Researcher: The target is an NAD-dependent epimerase/dehydratase family protein from Enterobacterales: MRKNLLTLLFFLFCSNVIAGQDVLTAFPKTGEFKFVWSSTNAVYKSQDGKVTVRCNFDDSFKGVDDDAEPYIATTFICQNGINLILKQVKSNNNAWMLLTDKKGKLLNEIQVLIDKQTY

The starting nanobody, numbered sequentially along its chain, is: QVQLVETGGGLVQPGGSLRLSCTASGFTFSDYFMNWVRQAPGKGLEWLSGITLDGDSTYYADSVKGRFTISRDNAKNTLYLQMNSLQPDDTAVYFCAKTRVYYPGLIGEGKKIIWGQGTQVTVSS

Here is the predicted structure of the unmutated complex.
């Protein structure tokens, strides 16, 4: 019987959640992973539960990309030596997770959905 | 104490050239991605160029590609921007910025990074 990964992830993450804190979840439509973060905590977890990576918040800011589309970006430094960037286009619901190595080389770019929950 | 100091701005005629410098202190310069951004009068920040920690990759916005060249000298803790074929719409305050997590063009309003005071570039007949 597979354990409920979503319940386990919420349990581990929610034990560190402060009242009034926003908790956001990024995930691809295919469901291979979830990335859950707040102002104090960030965790990547694979669907099968075999990969768990803790990340530290780096920065959050607004910008305009080369196509003149305004966006919000949130950046993280992860324990596995990977940098993680979430780019959310403000004019629509398109969001992208960008993974780079420590030297800024793009390793992967994945379209994601982002859910927000305030506690 | 972390500081970035931009120099080399000034008044130049259209078609002219300038070389900007950004001198860093108070942190390990070679651990950071470096960027040039500008702010024209009445406009928001525009990312221009970025360079990786060791200088092995450089990136440019389309508006400056082919005219501007970014470089760094980690031994001197200095970032450079060579600007050629300057035009009146290049008139702006130019800033350097350090970032720890890097992706080209990912610099914007509210970013919690250290900026210098900027150096004015004016392109006018």
């Amino acid at each position: 019987m597979r354990k409920n990964l979503l319940t386990l992830l919420f349990f581990l993450f929610c034990s560190n959640v402060i009242a009034g804190q926003d908790v956001l979840t990024a995930f691809p439509k295919t469901g291979e992973f979830k990335f859950v973060w707040s102002s104090t905590n960030a965790v990547y977890k694979s669907q099968d539960g075999k990969v768990t990576v803790r990340c530290n918040f780096d920065d959050s800011f607004k910008g305009v990309d080369d196509d003149a589309e305004p966006y919000i970006a949130t950046t993280f430094i992860c324990q596995n030596g990977i940098n993680l960037i979430l780019k959310q286009v403000k004019s629509n619901n398109n969001a992208w997770m960008l993974l780079t190595d420590k030297k800024g080389k793009l390793l992967n770019e994945i379209q994601v959905l982002i859910d927000k929950q305030t506690y | 104490q972390v500081q970035l100091v931009e120099t080399g701005g000034g008044l130049v005629q259209p078609g002219g050239s300038l070389r900007l410098s950004c001198t860093a202190s108070g942190f390990t310069f070679s651990d950071y991605f470096m960027n040039w951004v500008r702010q024209a009068p009445g406009k928001g920040l525009e990312w221009l160029s970025g360079i990786t920690l060791d200088g092995d990759s450089t990136y440019y916005a389309d508006s400056v590609k082919g005219r501007f060249t970014i470089s760094r000298d980690n031994a001197k803790n200095t970032l450079y921007l060579q600007m050629n074929s300057l035009q009146p719409d290049d008139t702006a305050v130019y800033f350097c910025a350090k970032t720890r997590v890097y992706y080209p063009g990912l610099i914007g309003e509210g970013k919690k990074i250290i900026w210098g005071q900027g150096t004015q570039v004016t392109v006018s007949s």

Modeller: All structures and outcomes here are computed predictions, untested by experiment.

Researcher: What do Leu106→Tyr and Glu109→Trp do in the binder's CDR3?

Modeller: Predicted binding is weaker. In the parent, Leu106 rests against target Phe61 and Tyr71, and Glu109 makes a backbone-to-backbone hydrogen bond with target Lys62. The mutant cannot be placed reliably, so its contacts are unknown.

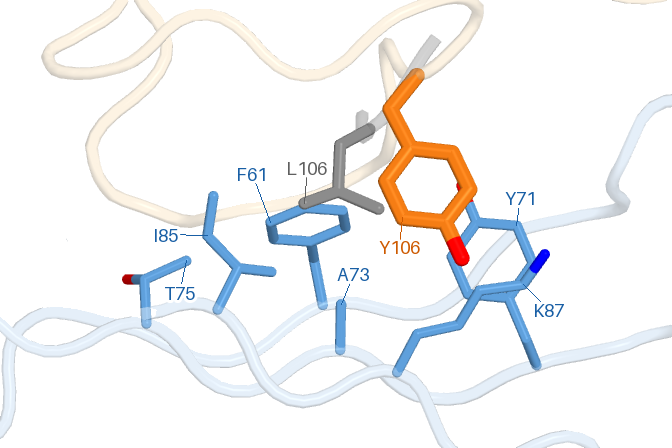
Leu106→Tyr is shown with the old side chain gray, the new one orange, and target residues, including Phe61 and Tyr71, blue. Only one of the repeated predictions is pictured each time, with dashes for its possible hydrogen bonds; a bond that most other predictions lack is treated as absent in the text.

Researcher: And Lys112→Val with Ile113→Leu, further along CDR3?

Modeller: The pair is expected to hurt. Lys112 lies against target Asp59 and hydrogen-bonds to it through its own backbone, while Ile113 just grazes it. Valine removes a positive charge beside that acid, which may matter, but the mutant's position is uncertain.

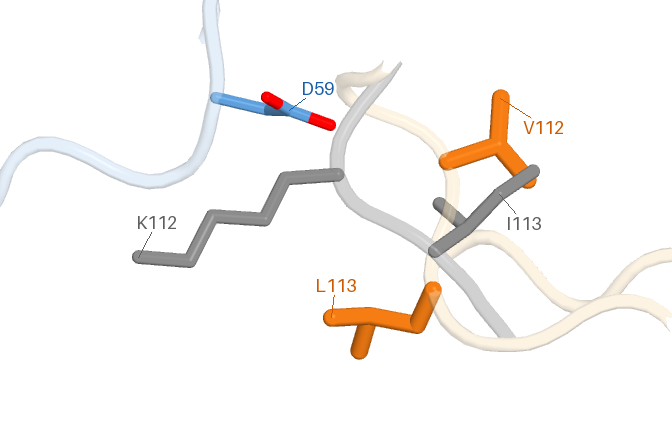
Lys112→Val and Ile113→Leu are overlaid on the parent's pose beside target Asp59.

Researcher: What about Phe33→His in CDR1 with Leu106→Asn?

Modeller: This mutant is predicted to bind worse and has no dependable pose. Phe33 ordinarily meets target Lys103 and Gly104, and Leu106 meets two aromatic rings. More polar side chains may suit that packing less well.

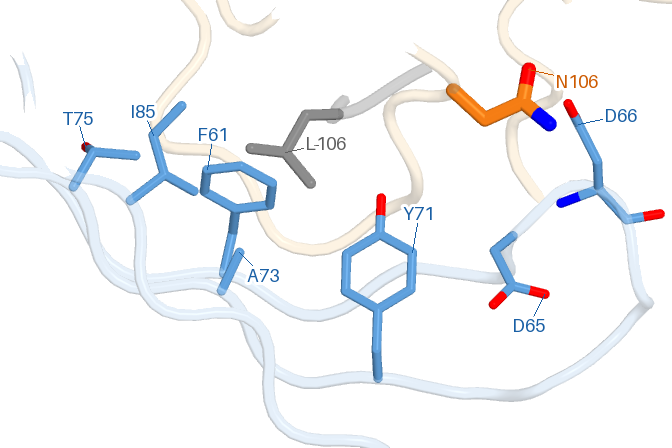
Leu106→Asn is overlaid on the parent's pose near target Phe61 and Tyr71.

Researcher: How does Thr52→Asn in CDR2 fare with Val101→Ile in CDR3?

Modeller: Predicted binding is much stronger, and this becomes the parent. Thr52 hardly reaches target Lys103, whereas Asn52 hydrogen-bonds to its backbone. Val101 contacts target Asp58, Thr75, Ile77, Asn83 and Ile85, while Ile101 settles on Asn83. Binder Arg100 gains a salt bridge to target Asp58, and binder Glu109 loses its backbone bond. The new polar contacts may explain the gain, but neither substitution can be credited alone.

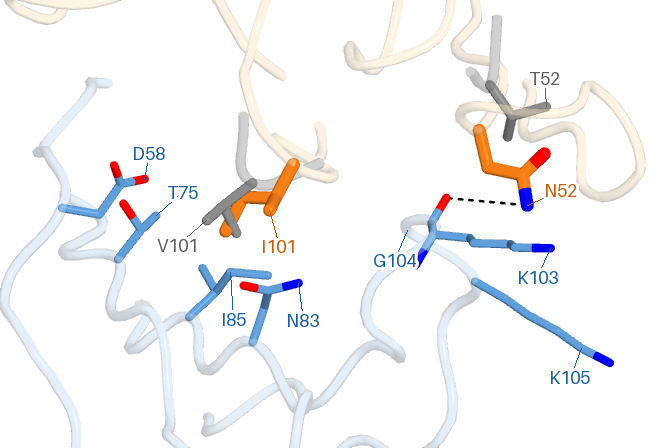
Val101→Ile and Thr52→Asn appear with target Asp58, Asn83 and Lys103.

Researcher: From there, what happens with Asn52→Ser and, in CDR3, Ile107→Leu?

Modeller: The predicted effect is negative. Ser52 touches target Gly104 instead of bonding to Lys103. Ile107 only brushes target Lys62 and Gly63, while Leu107 packs against Gly63 and Val64. Other contacts appear, but Arg100 loses its salt bridge, possibly outweighing them.

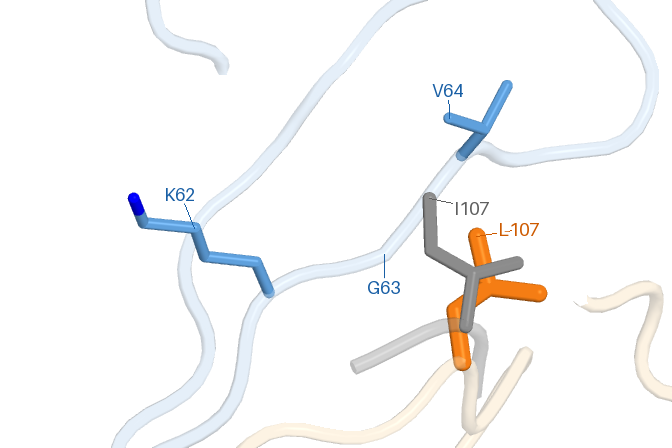
Ile107→Leu is shown by target Lys62, Gly63 and Val64.

Researcher: What of Tyr103→His and Glu109→Tyr in CDR3?

Modeller: Together they are expected to hurt. Tyr103 spans target Phe61 and Thr75, but the smaller histidine keeps only Phe61. Tyr109 skims target Ser60 and Phe61, where glutamate has no stable contact. Reduced packing and the loss, again, of Arg100's salt bridge are plausible causes.

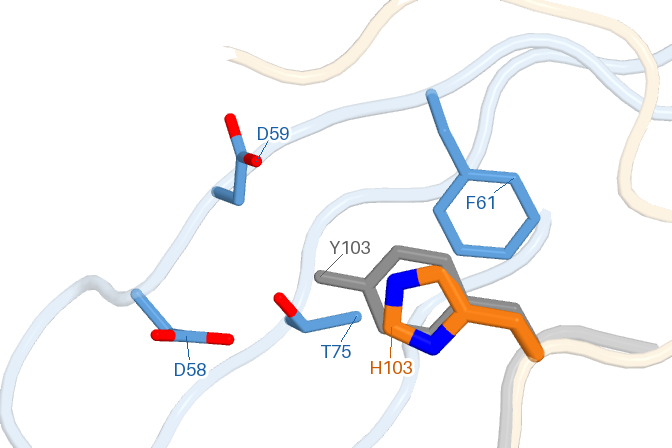
Tyr103→His appears with target Asp58, Phe61 and Thr75.

Researcher: And Asn52→Phe with Tyr103→Val?

Modeller: Predicted binding is far weaker, with no trustworthy placement. Phenylalanine's side chain cannot make asparagine's hydrogen bond to target Lys103, and valine is probably too short to replace the ring against target Phe61 and Thr75.

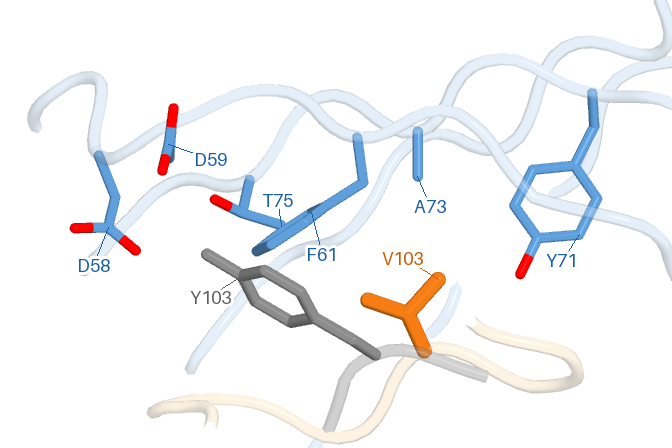
Tyr103→Val is shown near target Phe61 and Thr75.

Researcher: Suppose Tyr103→Phe comes with Leu106→Tyr?

Modeller: That mutant is predicted to bind much worse. Phe103 retains target Phe61 and Thr75, while Tyr106 keeps leucine's contact with Phe61 and adds a backbone hydrogen bond to target Tyr71. These contacts do not explain the drop.

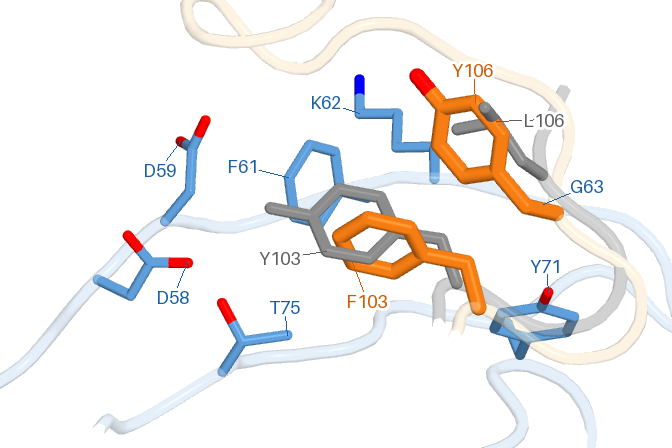
Leu106→Tyr and Tyr103→Phe appear among target Phe61, Tyr71 and Thr75.

Researcher: What comes of Tyr102→Glu and Lys112→His in CDR3?

Modeller: The predicted effect is strongly negative, and the binding arrangement is unresolved. Tyr102 lightly touches target Ile85, Thr100 and Gly104, while Lys112 hydrogen-bonds with target Asp59 and the backbone of Asp58. Adding an acid and removing a lysine may be unfavorable in a loop facing those aspartates.

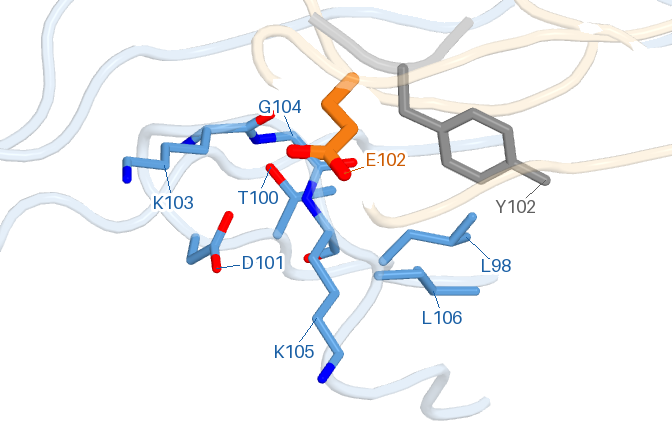
Tyr102→Glu is overlaid on the parent's pose near target Thr100 and Gly104.

Researcher: How about Pro104→Arg and Glu109→Arg in the same loop?

Modeller: They are expected to hurt considerably. Position 104 trades a glancing contact with target Leu98 for one with Asp66, and the previously unengaged position 109 just reaches target Ser60, Phe61 and Lys62. Such marginal contacts explain little, though losing proline's rigidity could unsettle the loop.

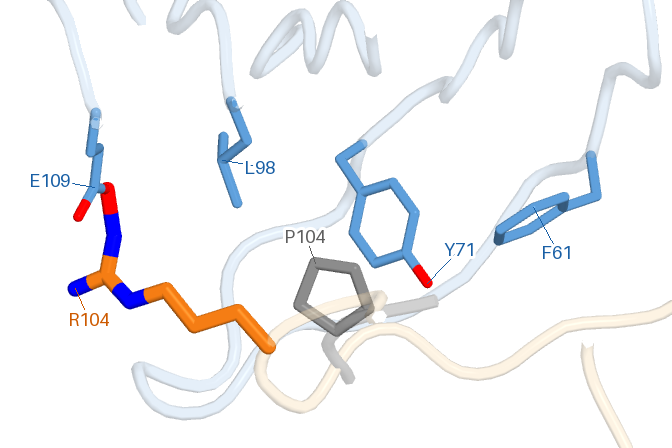
Pro104→Arg is shown with target Phe61, Tyr71 and Leu98.

Researcher: And the neighboring Gly105→Ala with Leu106→Asp?

Modeller: Predicted binding is much weaker, and no reliable complex emerges. Gly105 has no lasting contact but may allow a bend that alanine resists. Aspartate puts a charge where leucine meets target Phe61, probably a poor match.

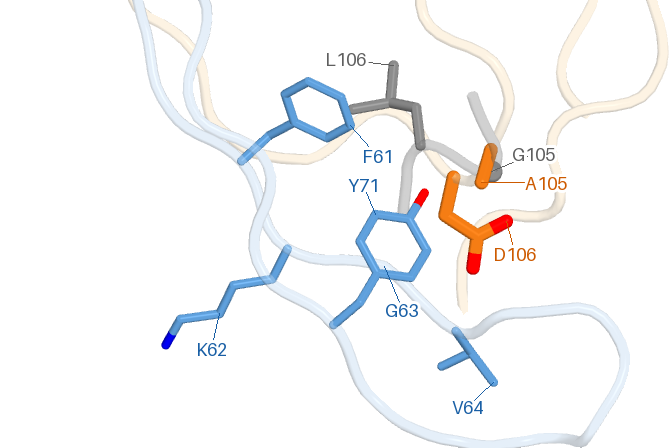
Leu106→Asp and Gly105→Ala appear beside target Phe61 and Tyr71.

Researcher: What does Thr28→Ser in CDR1 do alongside Asn52→Ser?

Modeller: This mutant is predicted to bind better, so both substitutions carry forward. Position 28 has no steady contact before or after. Ser52 packs against target Lys103 in place of asparagine's hydrogen bond, and binder Pro104 gains contact with target Ile85. That bond therefore seems dispensable, and the earlier Ser52 mutant may have suffered from Leu107, although serine is never tested alone.

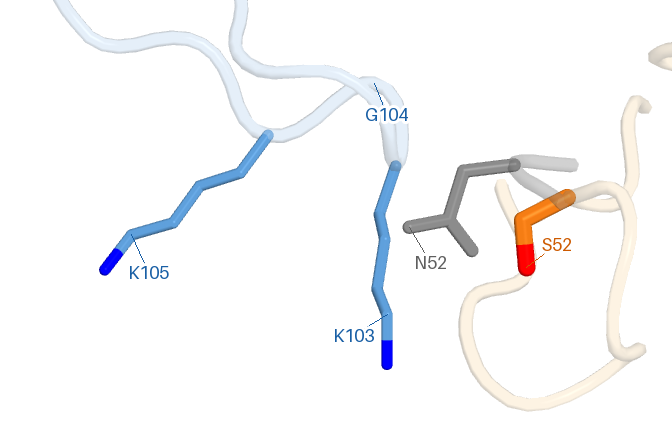
Asn52→Ser is shown with target Lys103, Gly104 and Lys105.

Researcher: What about Leu53→Tyr in CDR2 with Tyr102→Leu?

Modeller: The pair is expected to help, and this mutant becomes the parent. Leu53 scarcely meets target Lys102, whereas Tyr53 lies against Lys103. Leu102 keeps tyrosine's contact with target Gly104. Binder Phe33 gains packing against target Lys103 and Gly104, and binder Tyr59 against Lys105, though Tyr59's bond to Gly104 and Pro104's contact with Ile85 disappear. Aromatic rings lying along the lysines' hydrocarbon stems may account for the improvement.

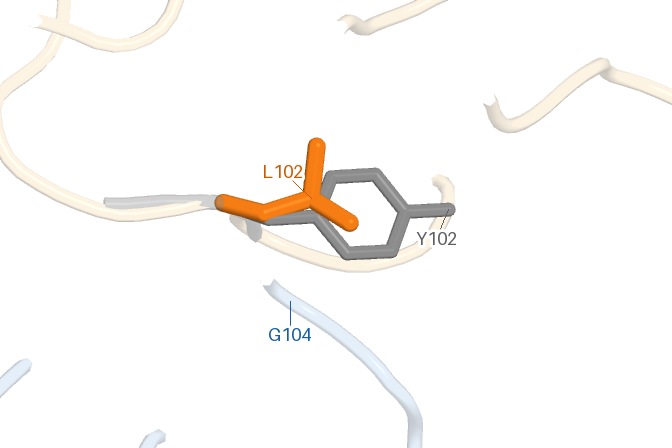
Tyr102→Leu appears beside target Gly104.

Researcher: How do Phe33→Lys and Ile107→Thr fare?

Modeller: Predicted binding is far weaker, leaving the pose in doubt. Lysine replaces the ring against target Lys103 and Gly104, and could be repelled by that lysine-rich loop. Ile107 bonds to target Tyr71 through its backbone, so threonine's effect is harder to infer.

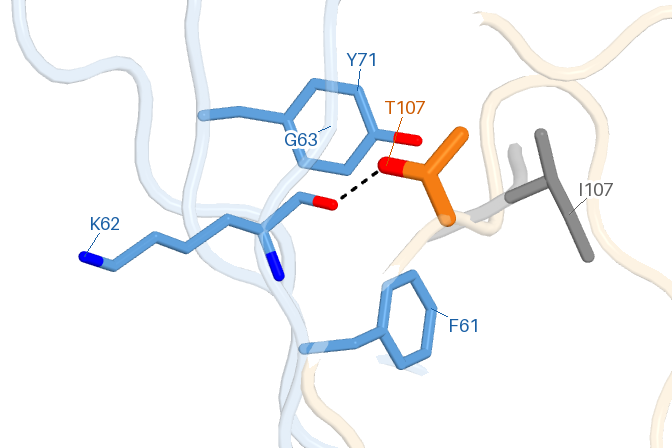
Ile107→Thr is shown near target Phe61 and Tyr71.

Researcher: And Tyr53→Met with Leu102→Phe?

Modeller: The predicted effect is strongly negative. Met53 loses tyrosine's hold on target Lys103, and Phe102 only grazes target Ile85, Thr100 and Gly104, where leucine packs against Gly104. Binder Phe33 and Ile101 gain contacts, but Tyr59 lets go of target Lys105 and Arg100 stops packing against target Asp58. A looser grip on the lysine loop may be responsible.

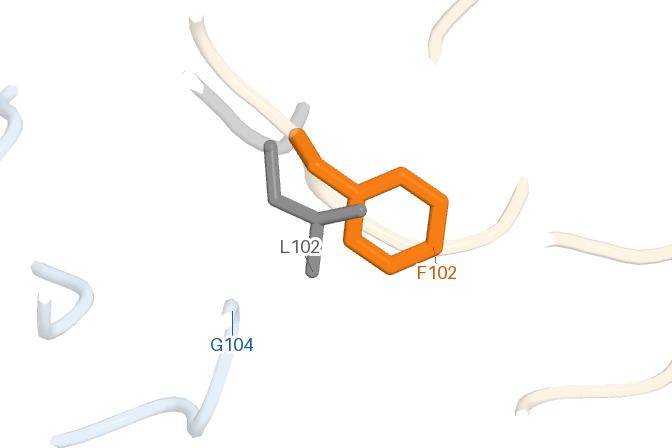
Leu102→Phe appears next to target Gly104.

Researcher: Which design is best overall?

Modeller: The one carrying Thr28→Ser, Thr52→Ser, Leu53→Tyr, Val101→Ile and Tyr102→Leu, which is predicted to bind far better than the start: QVQLVETGGGLVQPGGSLRLSCTASGFSFSDYFMNWVRQAPGKGLEWLSGISYDGDSTYYADSVKGRFTISRDNAKNTLYLQMNSLQPDDTAVYFCAKTRILYPGLIGEGKKIIWGQGTQVTVSS

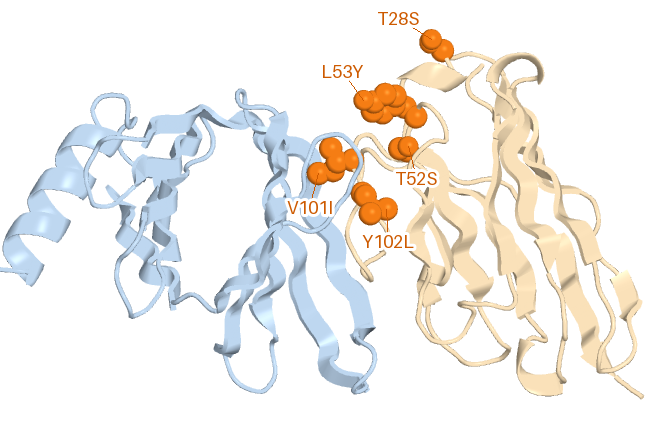
The whole final complex shows the target in pale blue and the binder in pale orange, with side chains that differ from the start as orange spheres.

Researcher: What does this target want from a binder?

Modeller: At the target's Lys103–Lys105 loop, the predictions favor aromatic rings and acids. In the confidently modelled final interface, binder Phe33, Tyr53 and Tyr59 pack there alongside the small Ser52, while Asp54 and Asp56 form salt bridges with Lys103.

On the target's strands, they favor basic residues facing the aspartates: binder Arg100 pairs with Asp58, and Lys112 lies against Asp59. Nonpolar packing surrounds these, with binder Ile101 on target Ile77 and Asn83, Pro104 on target Leu98, and Leu106 on target Phe61 and Tyr71. Binder Tyr103 offers both a ring for target Phe61 and Thr75 and a hydrogen bond to Asp58.

The predictions disfavor polar or charged replacements at binder positions 33 and 106, tyrosine at 106, and giving up Tyr103 or Lys112. Since all substitutions come in pairs, these single-position preferences remain inferences.